# A nanobody interface on the toxin RelE

The nanobody covered a surface of the bacterial addiction module toxin RelE made up of an N-terminal strand, the loop that follows it and an adjoining helical face. The site mixed hydrophobic side chains and exposed backbone with charged and polar groups.

Target sequence: MKVTFAAGASGRSYFEKFIEGLSVQDRAVVLAVFKDIQDHGFDAKGCEFRPIEGKLWEIKIRAPTGGYRFFYAMFATGHIHVLHSYKKQGRKAPVKELEVARKRLREDLGHEK

Starting nanobody sequence: QVQLQESGGGLVQPGGSLRLSCSASGSSFIILVWGWYRQALGKQRELVANISLDGRTNYIDSVKGRFTISRDNAKNMVYLQMNSLKPEDTAVYFCNAEAVRIGGEFKFNDYWGQGTQVTVSS

A model of the two together, with the target as the first chain:
Amino acid sequence: MKVTFAAGASGRSYFEKFIEGLSVQDRAVVLAVFKDIQDHGFDAKGCEFRPIEGKLWEIKIRAPTGGYRFFYAMFATGHIHVLHSYKKQGRKAPVKELEVARKRLREDLGHEK
Amino acid sequence: QVQLQESGGGLVQPGGSLRLSCSASGSSFIILVWGWYRQALGKQRELVANISLDGRTNYIDSVKGRFTISRDNAKNMVYLQMNSLKPEDTAVYFCNAEAVRIGGEFKFNDYWGQGTQVTVSS
């Protein structure tokens, strides 16, 4: 599975900034799960894949200090593009987090054309 | 890319001590596992010690109690404190990093330093 990350104008991915803010134990779990996704695709362990709306999907990861969510889209067969990352604070994704993912999907899907 | 630079090797008498260091430079990477390997003349490269991102360590039996691996995640540094050195510890020591790049595409790679000579001799 090819895994790519949405990036800002500087070229630094939003995922990288998010990961830098995590505790070392949570960071280790998240990165290990993404490695397993790269190696095993949707058979990866330690996560769940959930449809949200349209092309938007969600990866759910439980880590030692809390739950994490990653909005993504399939850009091609065998290619996941991660749009937005956040730490879960309730049952539902906050509308704000979903709006960020929608915006980035529109921006990055245009480049794939 | 990630570039590794070792330092701290040299000549020391039996029973002496050395501290090896390795630094990583580059952009948009995280080191999951640091390792120290050694290769004596005419022998295969062997693991000496490794340390994971969360601080778990492993050592080969011949160095347990004498060598201590540690890491500084903020500085992207790994250290090998070598005490009670023996002639059998003479080798080129290599740092190794199992790292992930996360700047655009998720890429997992091994990276190696060029090595530093440790010689334990009277």
């Amino acid at each position: 599975m090819k895994v790519t990350f949405a990036a800002g104008a500087s070229g630094r991915s939003y995922f990288e900034k998010f990961i830098e803010g995590l505790s070392v134990q949570d960071r280790a779990v998240v990165l290990a799960v993404f490695k397993d996704i790269q190696d095993h695709g949707f058979d990866a362990k330690g996560c769940e894949f959930r449809p949200i709306e349209g092309k938007l999907w969600e990866i759910k990861i439980r880590a030692p200090t809390g739950g994490y969510r990653f909005f993504y889209a399939m850009f091609a067969t065998g290619h996941i593009h991660v749009l937005h990352s956040y730490k879960k604070q309730g049952r539902k994704a906050p509308v704000k987090e979903l709006e960020v993912a929608r915006k980035r999907l529109r921006e990055d899907l245009g480049h794939e054309k | 890319q990630v570039q590794l630079q070792e330092s701290g090797g040299g000549l020391v008498q039996p029973g002496g001590s050395l501290r090896l260091s390795c630094s990583a430079s580059g952009s948009s990477f995280i080191i999951l596992v640091w390792g120290w390997y050694r290769q004596a003349l005419g022998k295969q490269r062997e693991l000496v010690a490794n340390i994971s991102l969360d601080g778990r360590t492993n050592y080969i039996d011949s160095v347990k109690g004498r060598f201590t691996i540690s890491r500084d995640n903020a500085k992207n540094m790994v250290y090998l404190q070598m005490n009670s050195l023996k002639p059998e510890d003479t080798a080129v020591y290599f740092c190794n990093a199992e790292a992930v790049r996360i700047g655009g595409e998720f890429k997992f790679n091994d990276y190696w330093g060029q090595g530093t000579q440790v010689t334990v001799s009277s």

Residues are numbered sequentially along each chain, without an antibody numbering scheme. All structures were modelled, and every statement about binding came from a computed assessment of the interface, with nothing measured.

In the starting model, the binder's CDR3 ran along the target's strand, making backbone hydrogen bonds to V3 and F5, and reached across to the helices. CDR1 lay against the target's E16, R27 and L31, and CDR2 against V24, R27 and A28. Each step applied one or more substitutions to the best design so far and was compared with that design.

## The three CDRs and the edge of the site

Step 1 combined S28->L, L53->I and F106->I, and was predicted to destabilize the complex severely. The binder's S28 had hydrogen-bonded to the target's E16, and L53 had rested on V24, R27 and A28. F106 had lain among the target's V3, F5, F34, K35 and Q38, with its backbone bonded to V3 and Q38. The variant could not be placed reliably, so its contacts were unknown and no single substitution could be blamed. The starting design was retained.

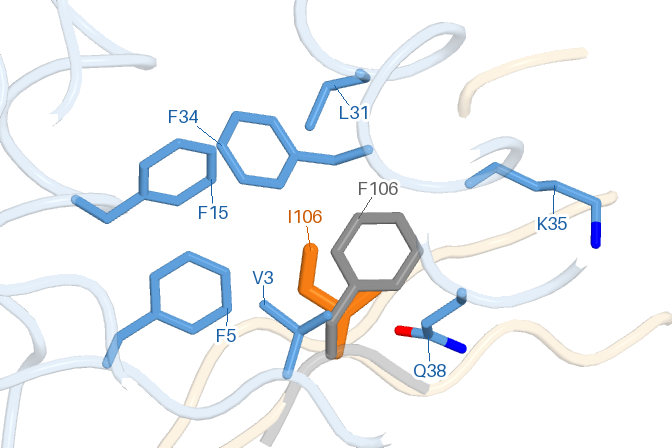
F106->I near the target's V3, F5, F34, K35 and Q38, with the old side chain in gray, the new one in orange and target residues in blue. These views use one predicted model apiece and draw its polar contacts as dashes; some don't hold up in repeat predictions, and the text doesn't count them.

In step 2, D110->E gave a predicted gain. This CDR3 substitution kept the negative charge and lengthened the side chain by one methylene group. Neither residue made a persistent contact with RelE, so the contacts did not explain the result. E110 was carried forward.

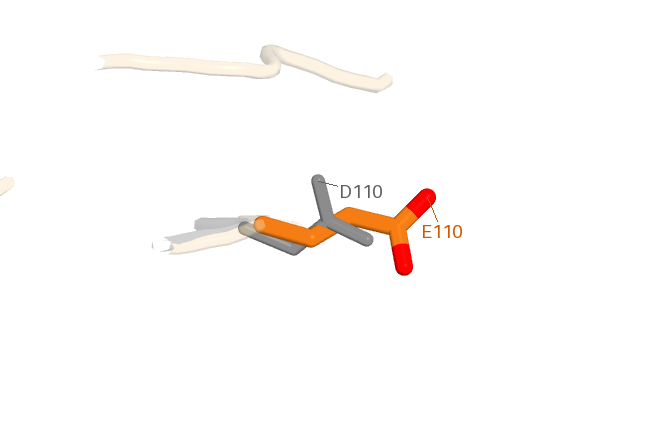
D110->E, with no target residue close enough to be drawn.

Step 3 introduced S28->T, V100->A and F108->M, which together were expected to hurt binding. Position 28 only grazed the target's E16, both before and after the change. The binder's V100 had touched the target's L31, a contact the shorter alanine did not keep. M108 stayed against K35 and gained a backbone hydrogen bond to Q38, while the binder's F106 lost its own bond to that residue. Reduced hydrophobic packing may have contributed, but the effects were not separated, and all three were discarded.

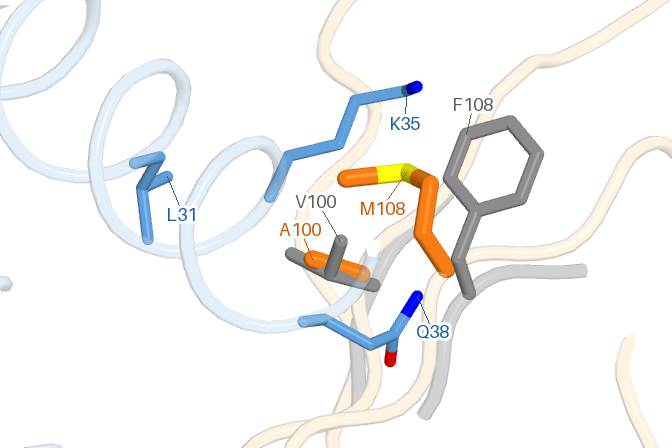
F108->M and V100->A beside the target's L31, K35 and Q38.

## CDR3 along the target's strand and loop

With I102->F in step 4, predicted affinity decreased. The binder's isoleucine had fitted among the target's F5, F15, E16 and I19, with a backbone hydrogen bond to S13. Phenylalanine kept F15 and E16 and reached L31, but lost F5, I19 and the S13 bond. Nearby, the binder's G104 lost its backbone pairing with F5, E105 left T4 and F106 left K35. The ring was probably too bulky for the pocket and displaced the loop, and I102 was kept.

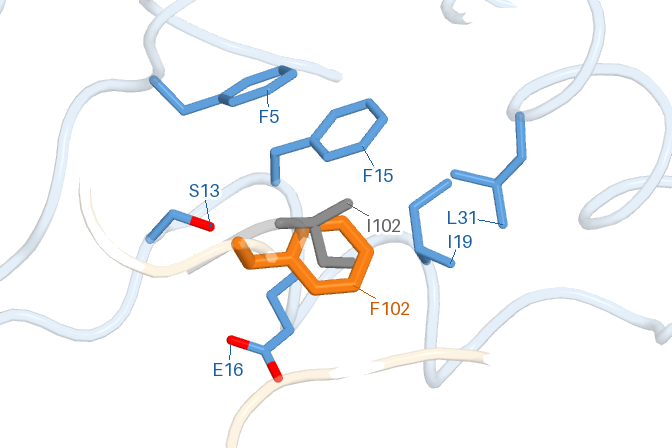
I102->F among the target's F5, S13, F15, E16, I19 and L31.

Step 5 made G103->R, K107->L and F108->Y, and the set was predicted to stabilize the complex. The binder's G103 had only brushed the target's G11, S13 and E16, whereas R103 formed a backbone hydrogen bond to S13. K107 had been marginally in contact with Q38, and L107 had no lasting contact. Y108 lay against K35 as phenylalanine had. The new hydrogen bond was a plausible source of the gain, although R103 was not tested alone. All three substitutions were carried forward.

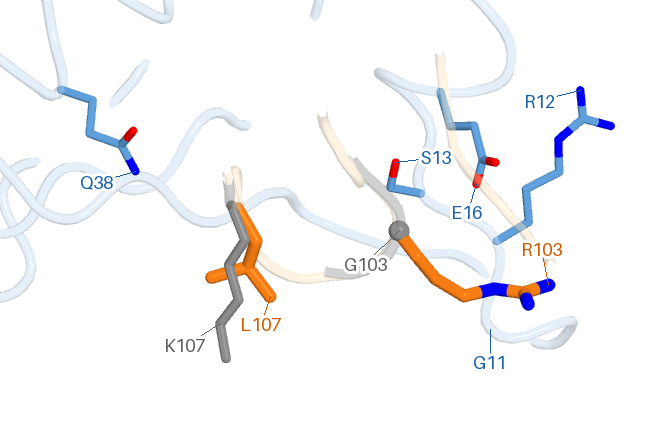
G103->R and K107->L with the target's G11, R12, S13, E16 and Q38.

E105->W, in step 6, produced a large predicted loss. Tryptophan lay on the target's K2 and T4, as glutamate had, but the binder lost the backbone hydrogen bonds from R103 to S13 and from F106 to Q38. The bulky indole may have shifted the loop, and removing a negative charge beside a lysine may have added to the cost. Glutamate stayed.

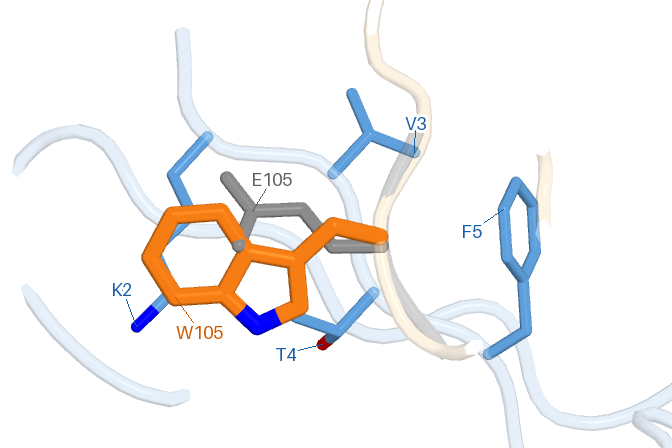
E105->W against the target's K2, V3, T4 and F5.

Predicted affinity fell sharply in step 7, with I102->N. Asparagine retained the backbone hydrogen bond to the target's S13 and the contacts with F5, F15 and E16, but no longer reached I19. Although close to isoleucine in size, it put a polar amide in a largely hydrophobic pocket, where shedding water is probably poorly repaid. The substitution was rejected.

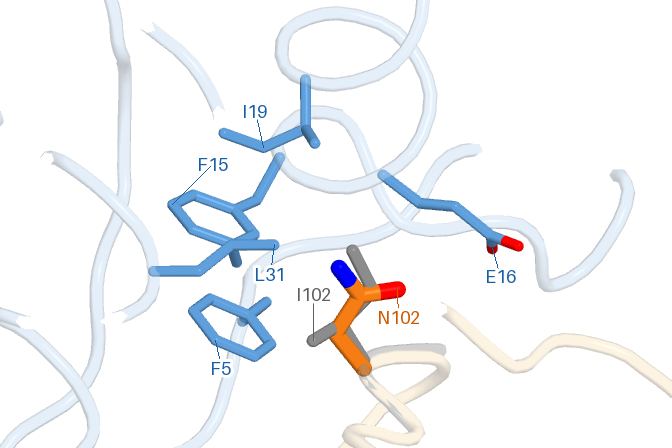
I102->N in the pocket lined by the target's F5, F15, E16, I19 and L31.

Step 8 joined I102->V, R103->Y and F106->S, and was expected to hurt binding greatly. No dependable binding pose emerged, so the new contacts could not be described. Previously, the binder's I102 had filled its pocket, I102 and R103 had bonded to the target's S13, and F106 had bridged the strand and a helix. Replacing that large ring with a small, polar serine was a likely cause, though this step did not isolate it. None of the three was kept.

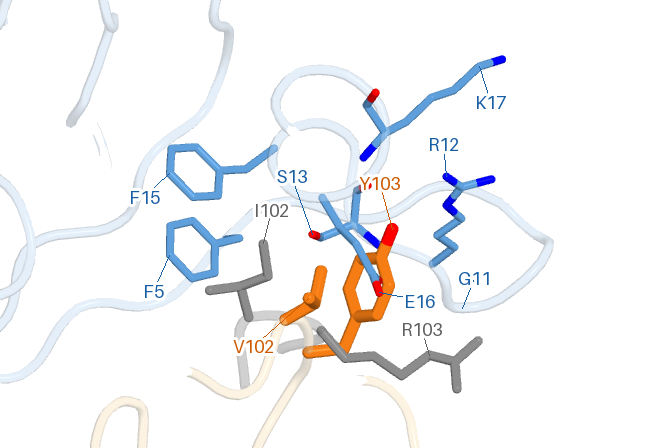
I102->V and R103->Y, laid onto the earlier design's pose, near the target's F5, R12, S13, F15 and E16.

In step 9, S28->R, L32->I and I102->V left predicted affinity essentially unchanged. Where the binder's S28 had scarcely reached E16, R28 formed salt bridges with the target's E16 and E20, but also came close to the like-charged R12. I32 touched L31 as leucine had. V102 lost I19 while keeping F5, F15, E16 and the S13 bond. Gains and losses may have cancelled, or each may have been small. Valine was thus tolerated in this combination, but the best design so far was not replaced.

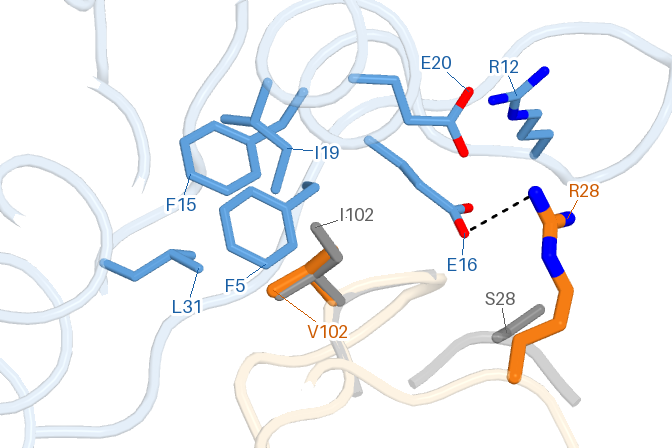
I102->V and S28->R with the target's F5, R12, F15, E16, I19 and E20.

Step 10, G104->Y, was predicted to stabilize the complex. The binder's glycine had offered only backbone pairing with the target's F5. Tyrosine preserved that pairing, lay against A7 and G11, and hydrogen-bonded to the backbone of G11. The neighbouring R103 also gained a backbone-to-backbone bond with S13. Small residues leave a loop's backbone accessible, which probably suited a flat ring bearing a polar group. Y104 was carried forward.

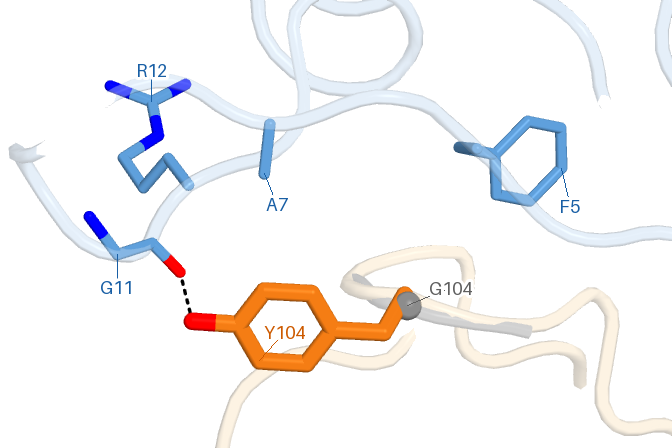
G104->Y beside the target's F5, A7, G11 and R12.

Y104->H in step 11 made no appreciable difference to predicted affinity. Histidine kept the pairing with the target's F5 and both the packing and the hydrogen bond at G11, but lost contact with A7. This suggested that A7 mattered little and that either polar ring could serve. Tyrosine remained in place.

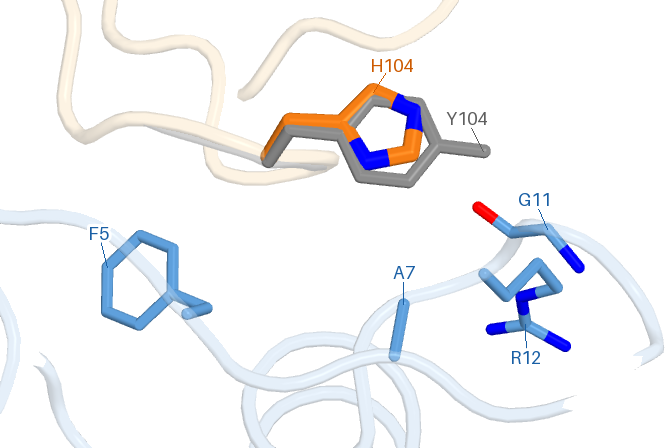
Y104->H next to the target's F5, A7, G11 and R12.

## The helical face and its border with the strand

A large predicted loss followed D54->M in step 12. In CDR2, the binder's aspartate had touched the target's A28, and methionine reached both Q25 and A28. The binder's S28 regained a hydrogen bond to E16, while L53 lost contact with R27. These modest changes did not readily explain so large an effect, though a short acidic side chain may suit this polar edge better than a long hydrophobic one. D54 was retained.

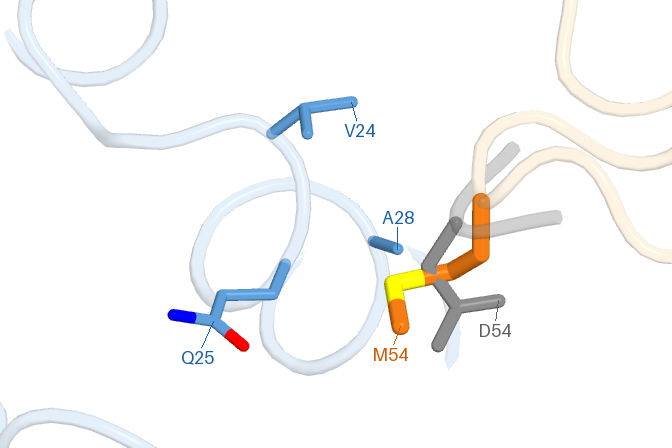
D54->M near the target's V24, Q25 and A28.

Step 13 restored the original residue through Y108->F and was predicted to be neutral. Both rings lay against the target's K35, so the hydroxyl appeared dispensable. By inference, the gain in step 5 owed more to the changes at binder positions 103 or 107. The design kept Y108.

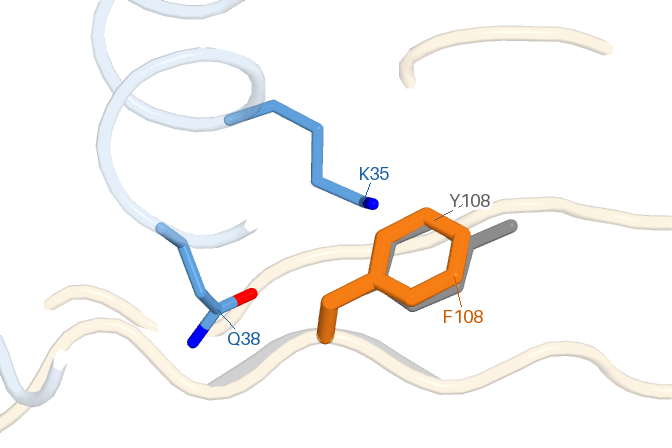
Y108->F beside the target's K35 and Q38.

The combination of L32->Y, L53->I and F106->I in step 14 was predicted to destabilize the complex strongly. The binder's L32 had contacted the target's L31, L53 had covered V24, R27 and A28, and F106 had been seated between strand and helix. The variant had no trustworthy pose and was discarded. It shared L53->I and F106->I with step 1, which cast suspicion on that pair without distinguishing between them.

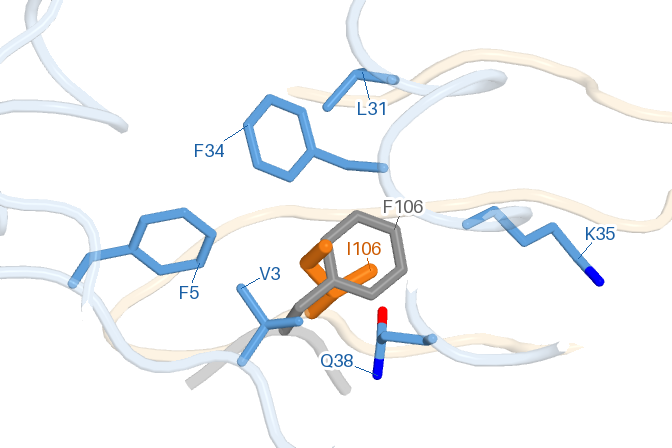
F106->I among the target's V3, F5, L31, F34, K35 and Q38.

In step 15, Y108->L decreased predicted affinity. Leucine still touched the target's K35, so the loss was not evident from the contact partners alone. Since phenylalanine had matched tyrosine, a flat aromatic face probably suited the lysine better, by covering its aliphatic stem or interacting with its positive charge. Tyrosine was kept.

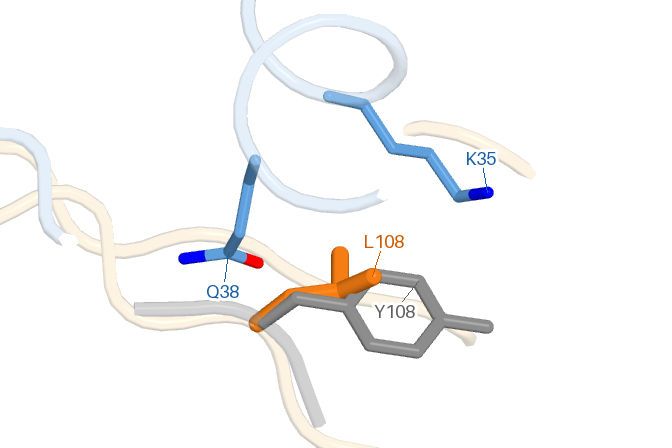
Y108->L against the target's K35 and Q38.

Step 16, F106->R, brought a very substantial predicted loss. The binder's phenylalanine had contacted the target's V3, F5, F34, K35 and Q38, whereas the arginine variant could not be positioned with confidence. Arginine would bring a positive charge into a hydrophobic groove beside K35, probably an unfavorable exchange. This single substitution showed the importance of position 106 in the predictions, consistent with the losses in every combination that removed its ring. F106 stayed.

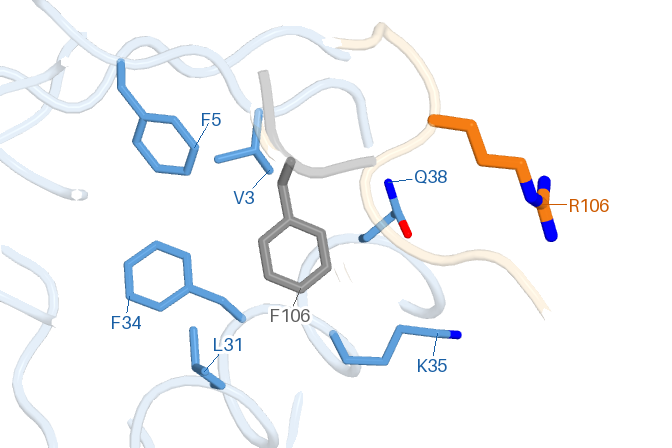
F106->R, laid onto the earlier design's pose, with the target's V3, F5, L31, F34, K35 and Q38.

## The resulting interface

The best design overall was that of step 10, carrying G103->R, G104->Y, K107->L, F108->Y and D110->E, all in CDR3. Its interface was modelled with confidence, and its predicted affinity was far higher than that of the starting nanobody.

Final nanobody sequence: QVQLQESGGGLVQPGGSLRLSCSASGSSFIILVWGWYRQALGKQRELVANISLDGRTNYIDSVKGRFTISRDNAKNMVYLQMNSLKPEDTAVYFCNAEAVRIRYEFLYNEYWGQGTQVTVSS

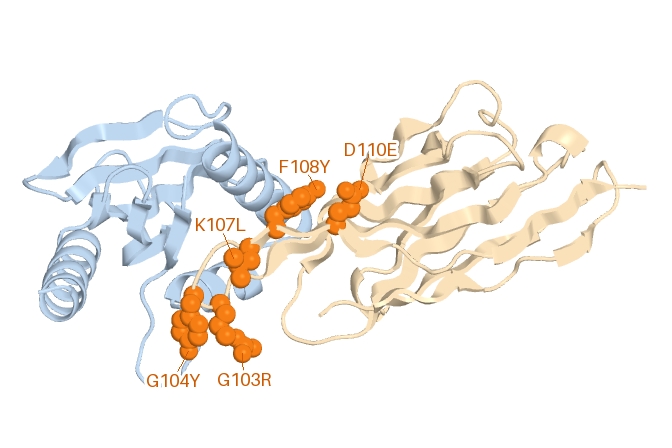
The whole final complex, with the target in pale blue, the binder in pale orange and the side chains that differ from the start as orange spheres.

The predictions favored a CDR3 that paired its backbone with the target's V3, F5 and S13 and supplied two hydrophobic anchors. One was phenylalanine at binder position 106, in the groove formed by the target's V3, F5, F34, K35 and Q38. The other was a branched aliphatic residue at 102, against F5, F15 and I19, with isoleucine the best supported choice.

Around these anchors, the predictions favored a hydrogen-bonding ring, tyrosine or histidine, at binder position 104 beside the target's G11, and tyrosine or phenylalanine at 108 over K35. Glutamate was preferred to tryptophan at 105, and aspartate to methionine at 54. The binder's I30, L32 and L53 provided hydrophobic cover for the helical face, although their individual contributions were not tested. R103 and L107 were supported only as part of a group, and E110 was favored without an evident structural reason.

The changes to avoid, according to the predictions, were removing the ring at 106, placing a polar or bulky aromatic residue at 102, exchanging the ring at 108 for leucine, and replacing the acidic residues at 54 and 105 with large hydrophobic ones.